The starting design was an 83-residue minibinder against a DUF3013 family protein from Loigolactobacillus.

Target sequence: MKITMLDYLATQVADYAGEGQLDLNWDKKEHVFEITLSLTAQNKAGQEVTDVAGKLSTQDKIDFQDQILIYDEKRLDPAAVAEDYLALLPFSGKTGLAQQTIDGLFAYLPEVMADGLSDLMAFLNEDTVTTFELKWQPRVFEQQVAAQGPIKATDYLAYPRY

Starting binder sequence: MIEEDYERFLYLLRDDPELQEALRKVREIAEGGESSGQNSEYMRYNQKILSYVKDDPELRELYDRVGEYFRRLRREARRFRIR

Modelled complex:
Amino acid sequence: MKITMLDYLATQVADYAGEGQLDLNWDKKEHVFEITLSLTAQNKAGQEVTDVAGKLSTQDKIDFQDQILIYDEKRLDPAAVAEDYLALLPFSGKTGLAQQTIDGLFAYLPEVMADGLSDLMAFLNEDTVTTFELKWQPRVFEQQVAAQGPIKATDYLAYPRY
Amino acid sequence: MIEEDYERFLYLLRDDPELQEALRKVREIAEGGESSGQNSEYMRYNQKILSYVKDDPELRELYDRVGEYFRRLRREARRFRIR
């Protein structure tokens, strides 16, 4: 297999044209990829917002980030990080990750980010909305992956080697 | 209650200073309230502890009870709220 998981993920992140911004990080030591999801919204009302670190902000622009973890199922027990990420996507260290799983992910992420921006705007502008977070719906994700067609052994993209 | 379980856990790890330090770091990160930027560090420490305790039912039970508190803090760190 010529193209790796890294190559394909990097291409998909670079080609992302939805709301907000995506960034890819490869943690070579832990054999994981992290996709950072960033949203920015105007804080026109000057609301006091507590960020994820507990810091108050009344800035004109509010930045929010969350992450998706793509991990080697043989190296990491997901129980160790279950609450740290928006989503956890396993891959096989031997065979990698199916291209359809990545295609489904990037078919779904525009919806996650668009809904997230709408929810962030509601949080900033509506008195009755007191919290904000991104929403990940596993069933919707699975439907997007299924829509990419059946997965064959030749569709797997390998984890990068040296 | 969490403090009693946490101190008991540290005591049972007393022969492995690296594991004690990992547990202290997991707590420090969870109570610090930051989500991104510390996820890889939290993952490394927490996986180290989990790998050690998984075959010892008493240690695993302590890990689960203490970890419920940490996981709650990590989940809350991923959201904004109005003060």

The binder's third and fourth helices lay against an acidic surface that included the target's Asp27, Glu34, Asp66, Glu83 and Asp84. Its C-terminal tail made backbone hydrogen bonds to target Thr50, Thr130 and Phe132, and tucked Phe80 among hydrophobic side chains. All structures and outcomes here came from computational prediction, and none was measured in an assay. Each variant was made from the best design so far, called the parent, and compared with it.

The Tyr63→Met, Arg81→Ser variant was predicted to keep about the parent's affinity, and was not adopted. Tyr63 had only grazed target Ala80, and methionine found no steady contact. Position 81 bonded to target Thr50 through its backbone, which serine did equally, so neither side chain appeared to contribute much.

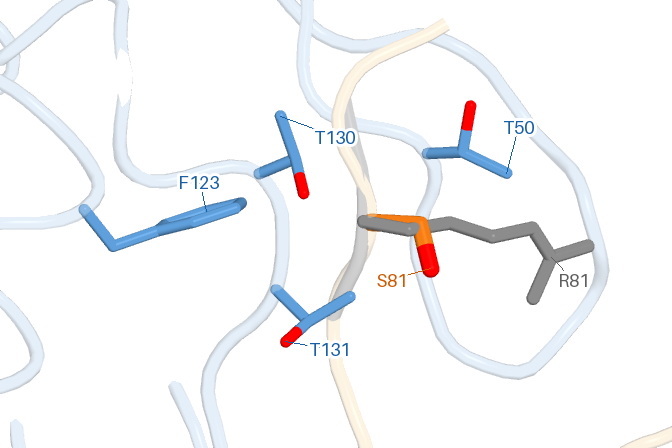
Arg81→Ser near target Thr50, Thr130 and Thr131, with the old side chain in gray, the new one in orange and target residues in blue. Only one of the repeated predictions is pictured each time, with dashes for its possible hydrogen bonds; the discussion ignores those that don't recur across predictions.

It seemed from the model that Arg78→Gln left affinity far lower, and the variant could not be placed reliably. Arg78, on the fourth helix, had formed a salt bridge with target Asp66 and rested against Asp84 and Tyr85. Glutamine is shorter and neutral, so losing that charge pairing was a likely cause.

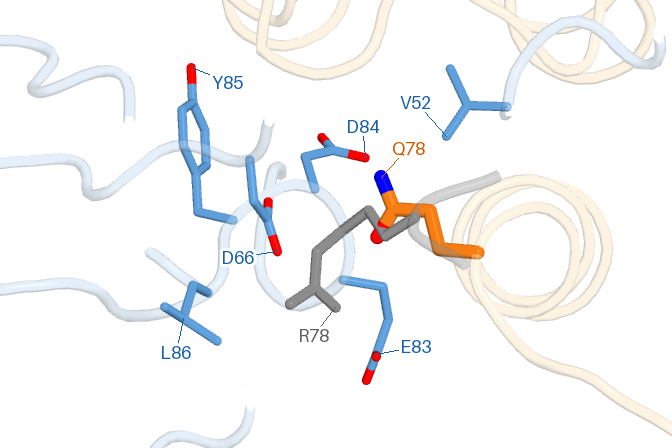
Arg78→Gln laid onto the parent's pose, near target Asp66, Asp84 and Tyr85.

For Arg78→Tyr with Phe80→Asn, predicted binding showed a large loss, again without a trustworthy pose. Tyrosine could not replace the salt bridge to target Asp66, and small, polar asparagine seemed a poor substitute for a ring nestled against target Phe64, Leu120, Phe123 and Phe132. Either mutation might have been enough.

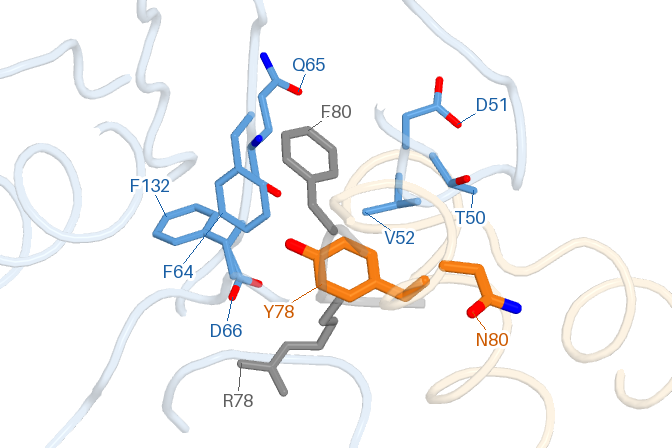
Arg78→Tyr and Phe80→Asn laid onto the parent's pose, near target Phe64, Asp66 and Phe132.

The model suggested that Arg79→Tyr lowered affinity. At the start of the tail, tyrosine still touched target Glu133 and added contact with Thr131, but arginine's salt bridge to Glu133 was gone. The extra packing apparently did not make up for the charge.

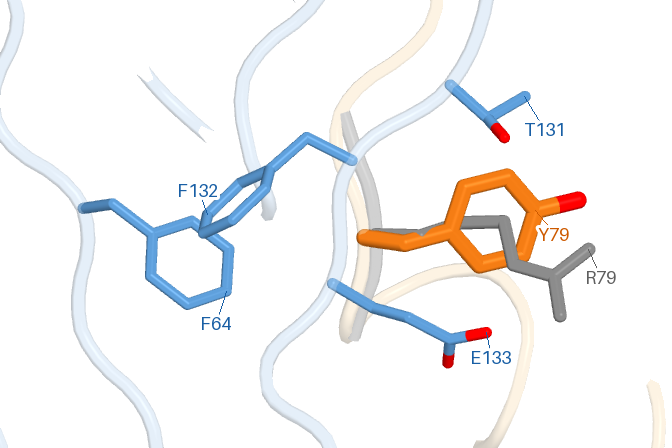
Arg79→Tyr near target Thr131 and Glu133.

The Ser36→Val variant was predicted to gain affinity, and became the parent. On the third helix, serine had hydrogen-bonded to target Gln65 and touched Gln67. Valine gave up the bond but lay along the strand from Gln65 through Asp66 to Gln67. Covering the nonpolar parts of these polar residues may have been worth more than an exposed hydrogen bond.

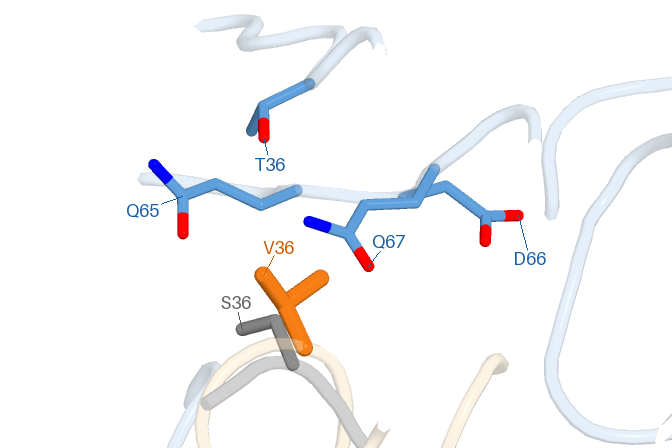
Ser36→Val near target Gln65, Asp66 and Gln67.

Asn39→Tyr with Met43→Phe appeared to leave modelled affinity far lower. Asn39 had hydrogen-bonded to target Gln67 and the backbone of Asp84, whereas tyrosine merely leaned on target Glu34 and Tyr85. One turn along the third helix, phenylalanine kept most of methionine's contacts but lost target Val32. The missing hydrogen bonds were a plausible cause, though the pair could not be separated.

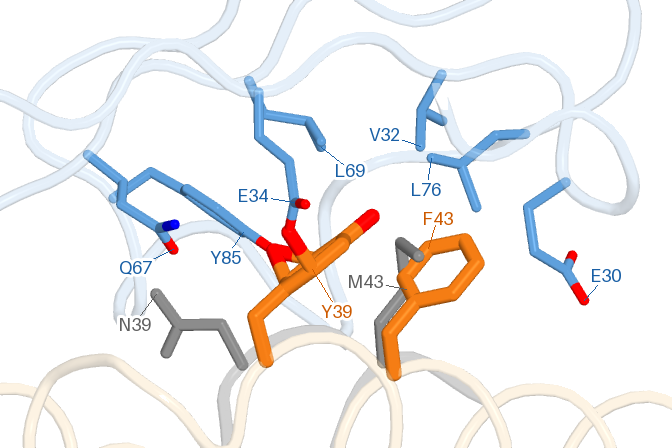
Asn39→Tyr and Met43→Phe near target Val32, Glu34, Gln67 and Tyr85.

With Met43→Ile and Phe80→Tyr, computed binding fell far below the parent's, and no dependable pose emerged. Branched isoleucine may have lacked methionine's reach toward target Leu76 and Val81, while tyrosine brought a hydroxyl to the oily pocket around target Phe64 and Phe123. Both explanations remained conjecture.

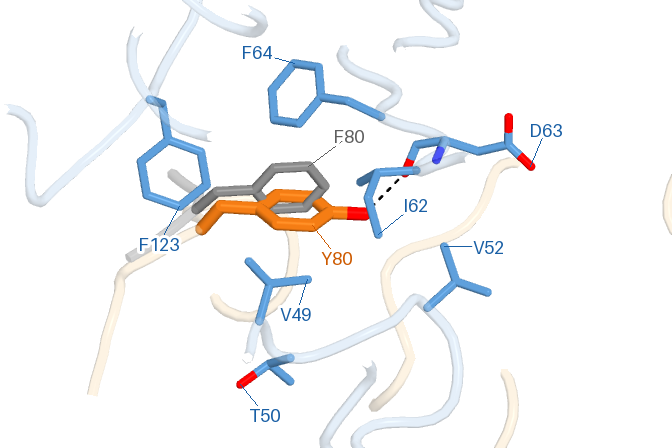
Phe80→Tyr near target Ile62, Phe64 and Phe123.

The model suggested that Asn39→Thr alone reduced affinity sharply. Threonine kept the hydrogen bond to target Gln67 and the contact with Tyr85, and even added a bond to target Glu34. Like tyrosine, however, it missed the backbone of Asp84, which suggested that asparagine's amide was valuable for bridging Gln67 and that backbone.

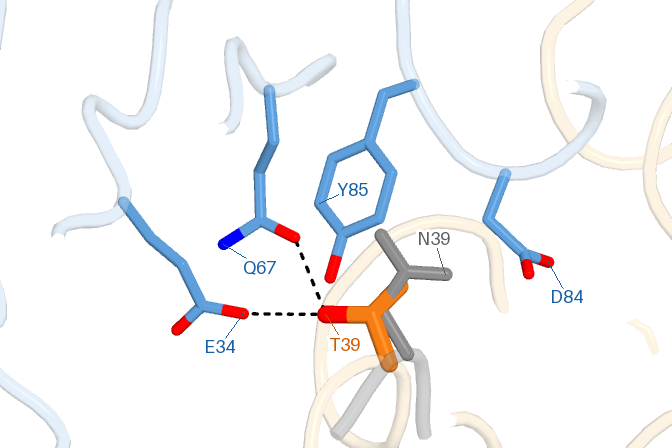
Asn39→Thr near target Glu34, Gln67, Asp84 and Tyr85.

The Tyr42→His, Arg83→Gln variant was predicted to gain affinity, and both mutations were carried forward. On the third helix, histidine hydrogen-bonded to target Asp84, which tyrosine had only rested against. At the tail's tip, glutamine traded arginine's salt bridge with target Glu48 for a hydrogen bond to Thr50. Either new bond could have helped.

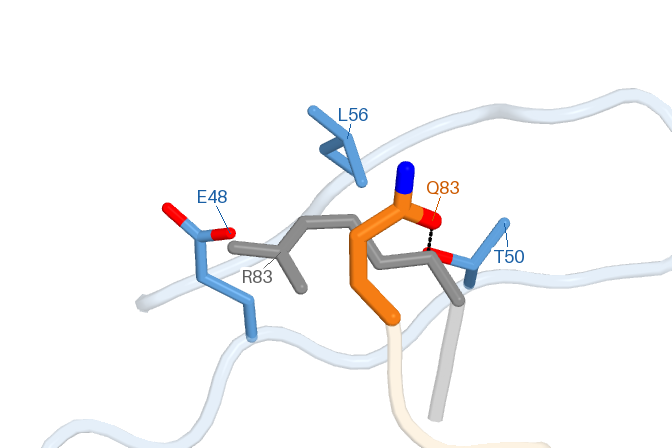
Arg83→Gln near target Glu48, Thr50 and Leu56.

It seemed that Gln47→Ser with Arg74→His left predicted affinity far lower, and the binder's placement became uncertain. Gln47, on the third helix, had touched target Leu76, and Arg74, on the fourth, had formed a salt bridge with Asp84. Both replacements were shorter and histidine is mostly uncharged, so both contacts may have been lost.

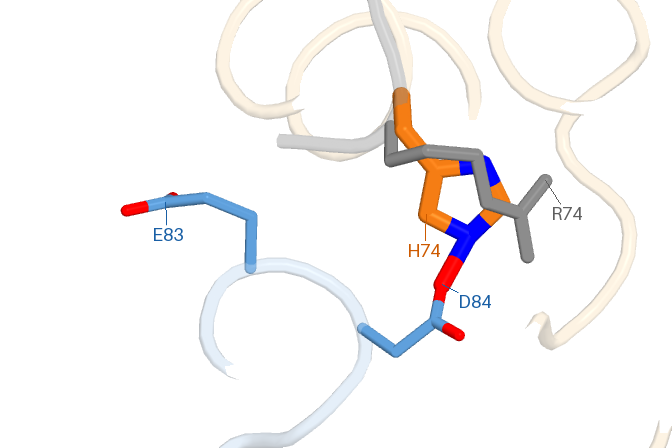
Arg74→His near target Glu83 and Asp84.

For Met43→Arg with Phe80→Ile, predicted binding showed a gain, and this variant became the parent. Methionine had packed against target Glu30, Val32 and Leu76. Arginine lay against Leu69, Leu76 and Val81, formed salt bridges with target Asp27 and Glu34, and hydrogen-bonded to Tyr85. Its greasy stem and charged tip seemed well matched to this mixed site.

In the tail, isoleucine lost phenylalanine's contacts with target Ile62 and Leu120, among others, but kept Phe64, Phe123 and the backbone bond to Phe132. Arginine's new interactions offered the readier explanation, but neither mutation was tested alone.

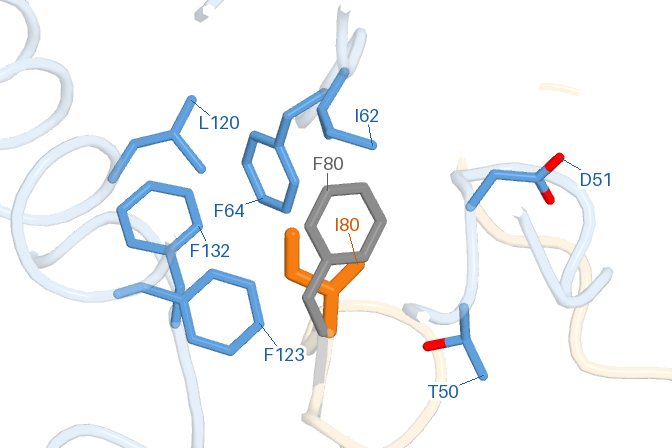
Phe80→Ile near target Phe64, Leu120, Phe123 and Phe132.

The model suggested that Asn39→Asp with Ser40→Thr left affinity far lower than before. Aspartate lost the hydrogen bonds to target Gln67 and the Asp84 backbone, and set a negative charge beside Asp84. Thr40 bonded to target Glu34, which serine had hardly reached. The earlier results at position 39 made aspartate the likelier culprit.

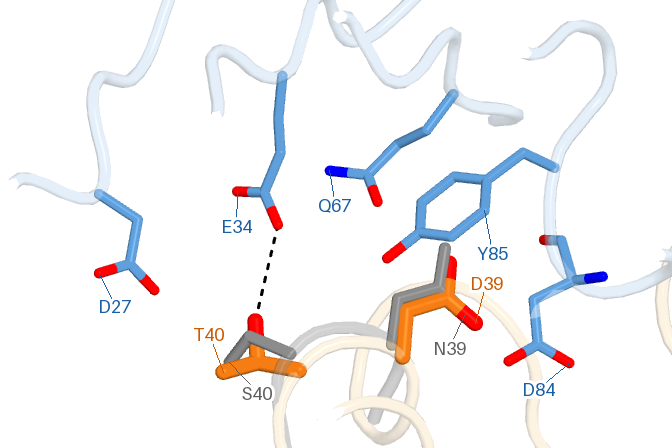
Asn39→Asp and Ser40→Thr near target Glu34, Gln67 and Asp84.

The Arg44→Lys variant was predicted to roughly match the parent's affinity, and was not adopted. From the third helix, lysine preserved both the salt bridge to target Asp27 and the contact with Glu30. Either long, positive side chain appeared to serve.

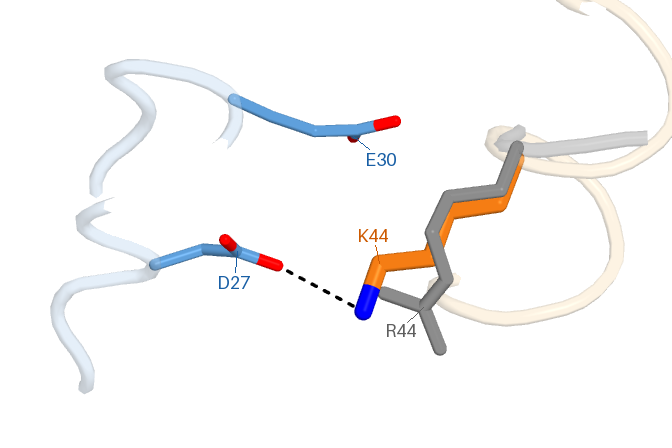
Arg44→Lys near target Asp27 and Glu30.

Arg71→Tyr seemed to leave computed affinity lower. On the fourth helix, arginine had touched target Ala80 and Glu83. Tyrosine kept Glu83 and bonded to the backbone of target Ala79, while several contacts shifted elsewhere. The contacts did not clearly explain the loss, though removing a positive charge near an acidic surface may have mattered.

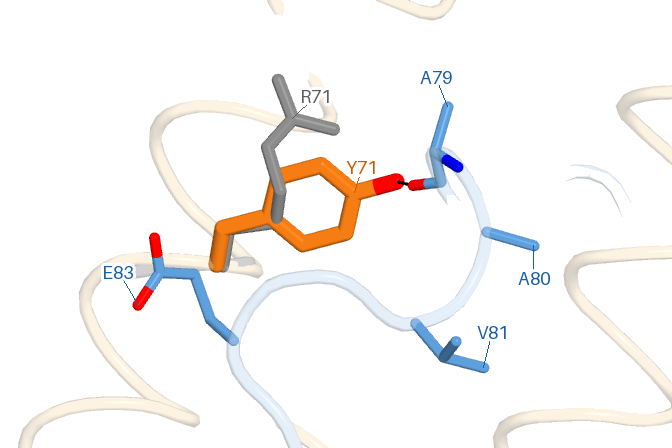
Arg71→Tyr near target Ala79, Ala80 and Glu83.

For Leu50→Met, predicted binding was about level with the parent's, and the parent was retained. Leucine, on the third helix, had rested on target Asp77, which methionine only brushed. This peripheral contact seemed to count for little.

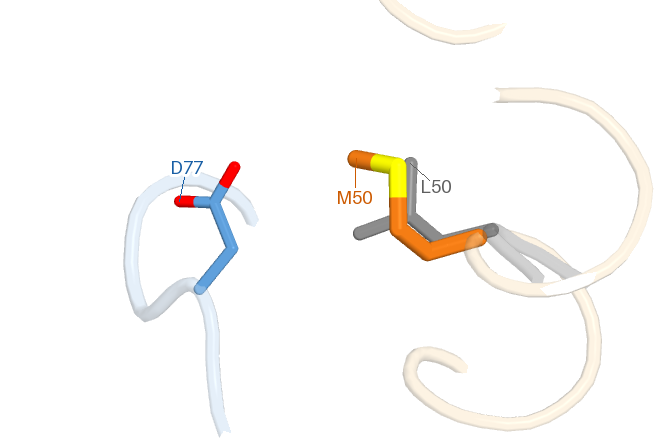
Leu50→Met near target Asp77.

The best design overall carried Ser36→Val, Tyr42→His, Met43→Arg, Phe80→Ile and Arg83→Gln. It had a confidently modelled interface and was predicted to bind far better than the starting design.

Final binder sequence: MIEEDYERFLYLLRDDPELQEALRKVREIAEGGESVGQNSEHRRYNQKILSYVKDDPELRELYDRVGEYFRRLRREARRIRIQ

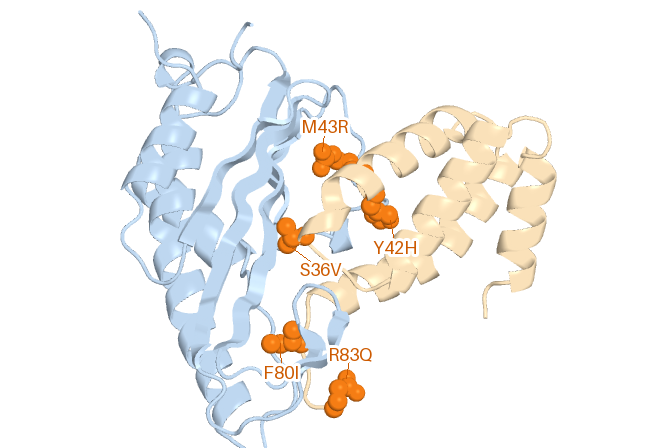
The final complex, with the target in pale blue, the binder in pale orange and side chains that differ from the start as orange spheres.

Against this target, the predictions favored long, positive side chains facing the carboxylates. Binder Arg78 paired with target Asp66, Arg79 with Glu133, and arginine or lysine at 44 with Asp27. Arg71 was also preferred to tyrosine. Arg74 against target Asp84 and Arg43 against Asp27 and Glu34 fitted this pattern, though they were changed only in pairs.

The predictions also favored Asn39 for bridging target Gln67 and the Asp84 backbone, valine at 36 against the neighboring strand, and a nonpolar residue at 80, phenylalanine or isoleucine, with the tail's backbone bonded to the target. The hydrogen-bonding His42 and Gln83 were favored as a pair, while positions 50, 63 and 81 tolerated the substitutions tried. The changes to avoid were neutralizing the arginines at 71, 78 and 79, replacing Asn39, and probably putting polar groups at 80 or a negative charge beside target Asp84.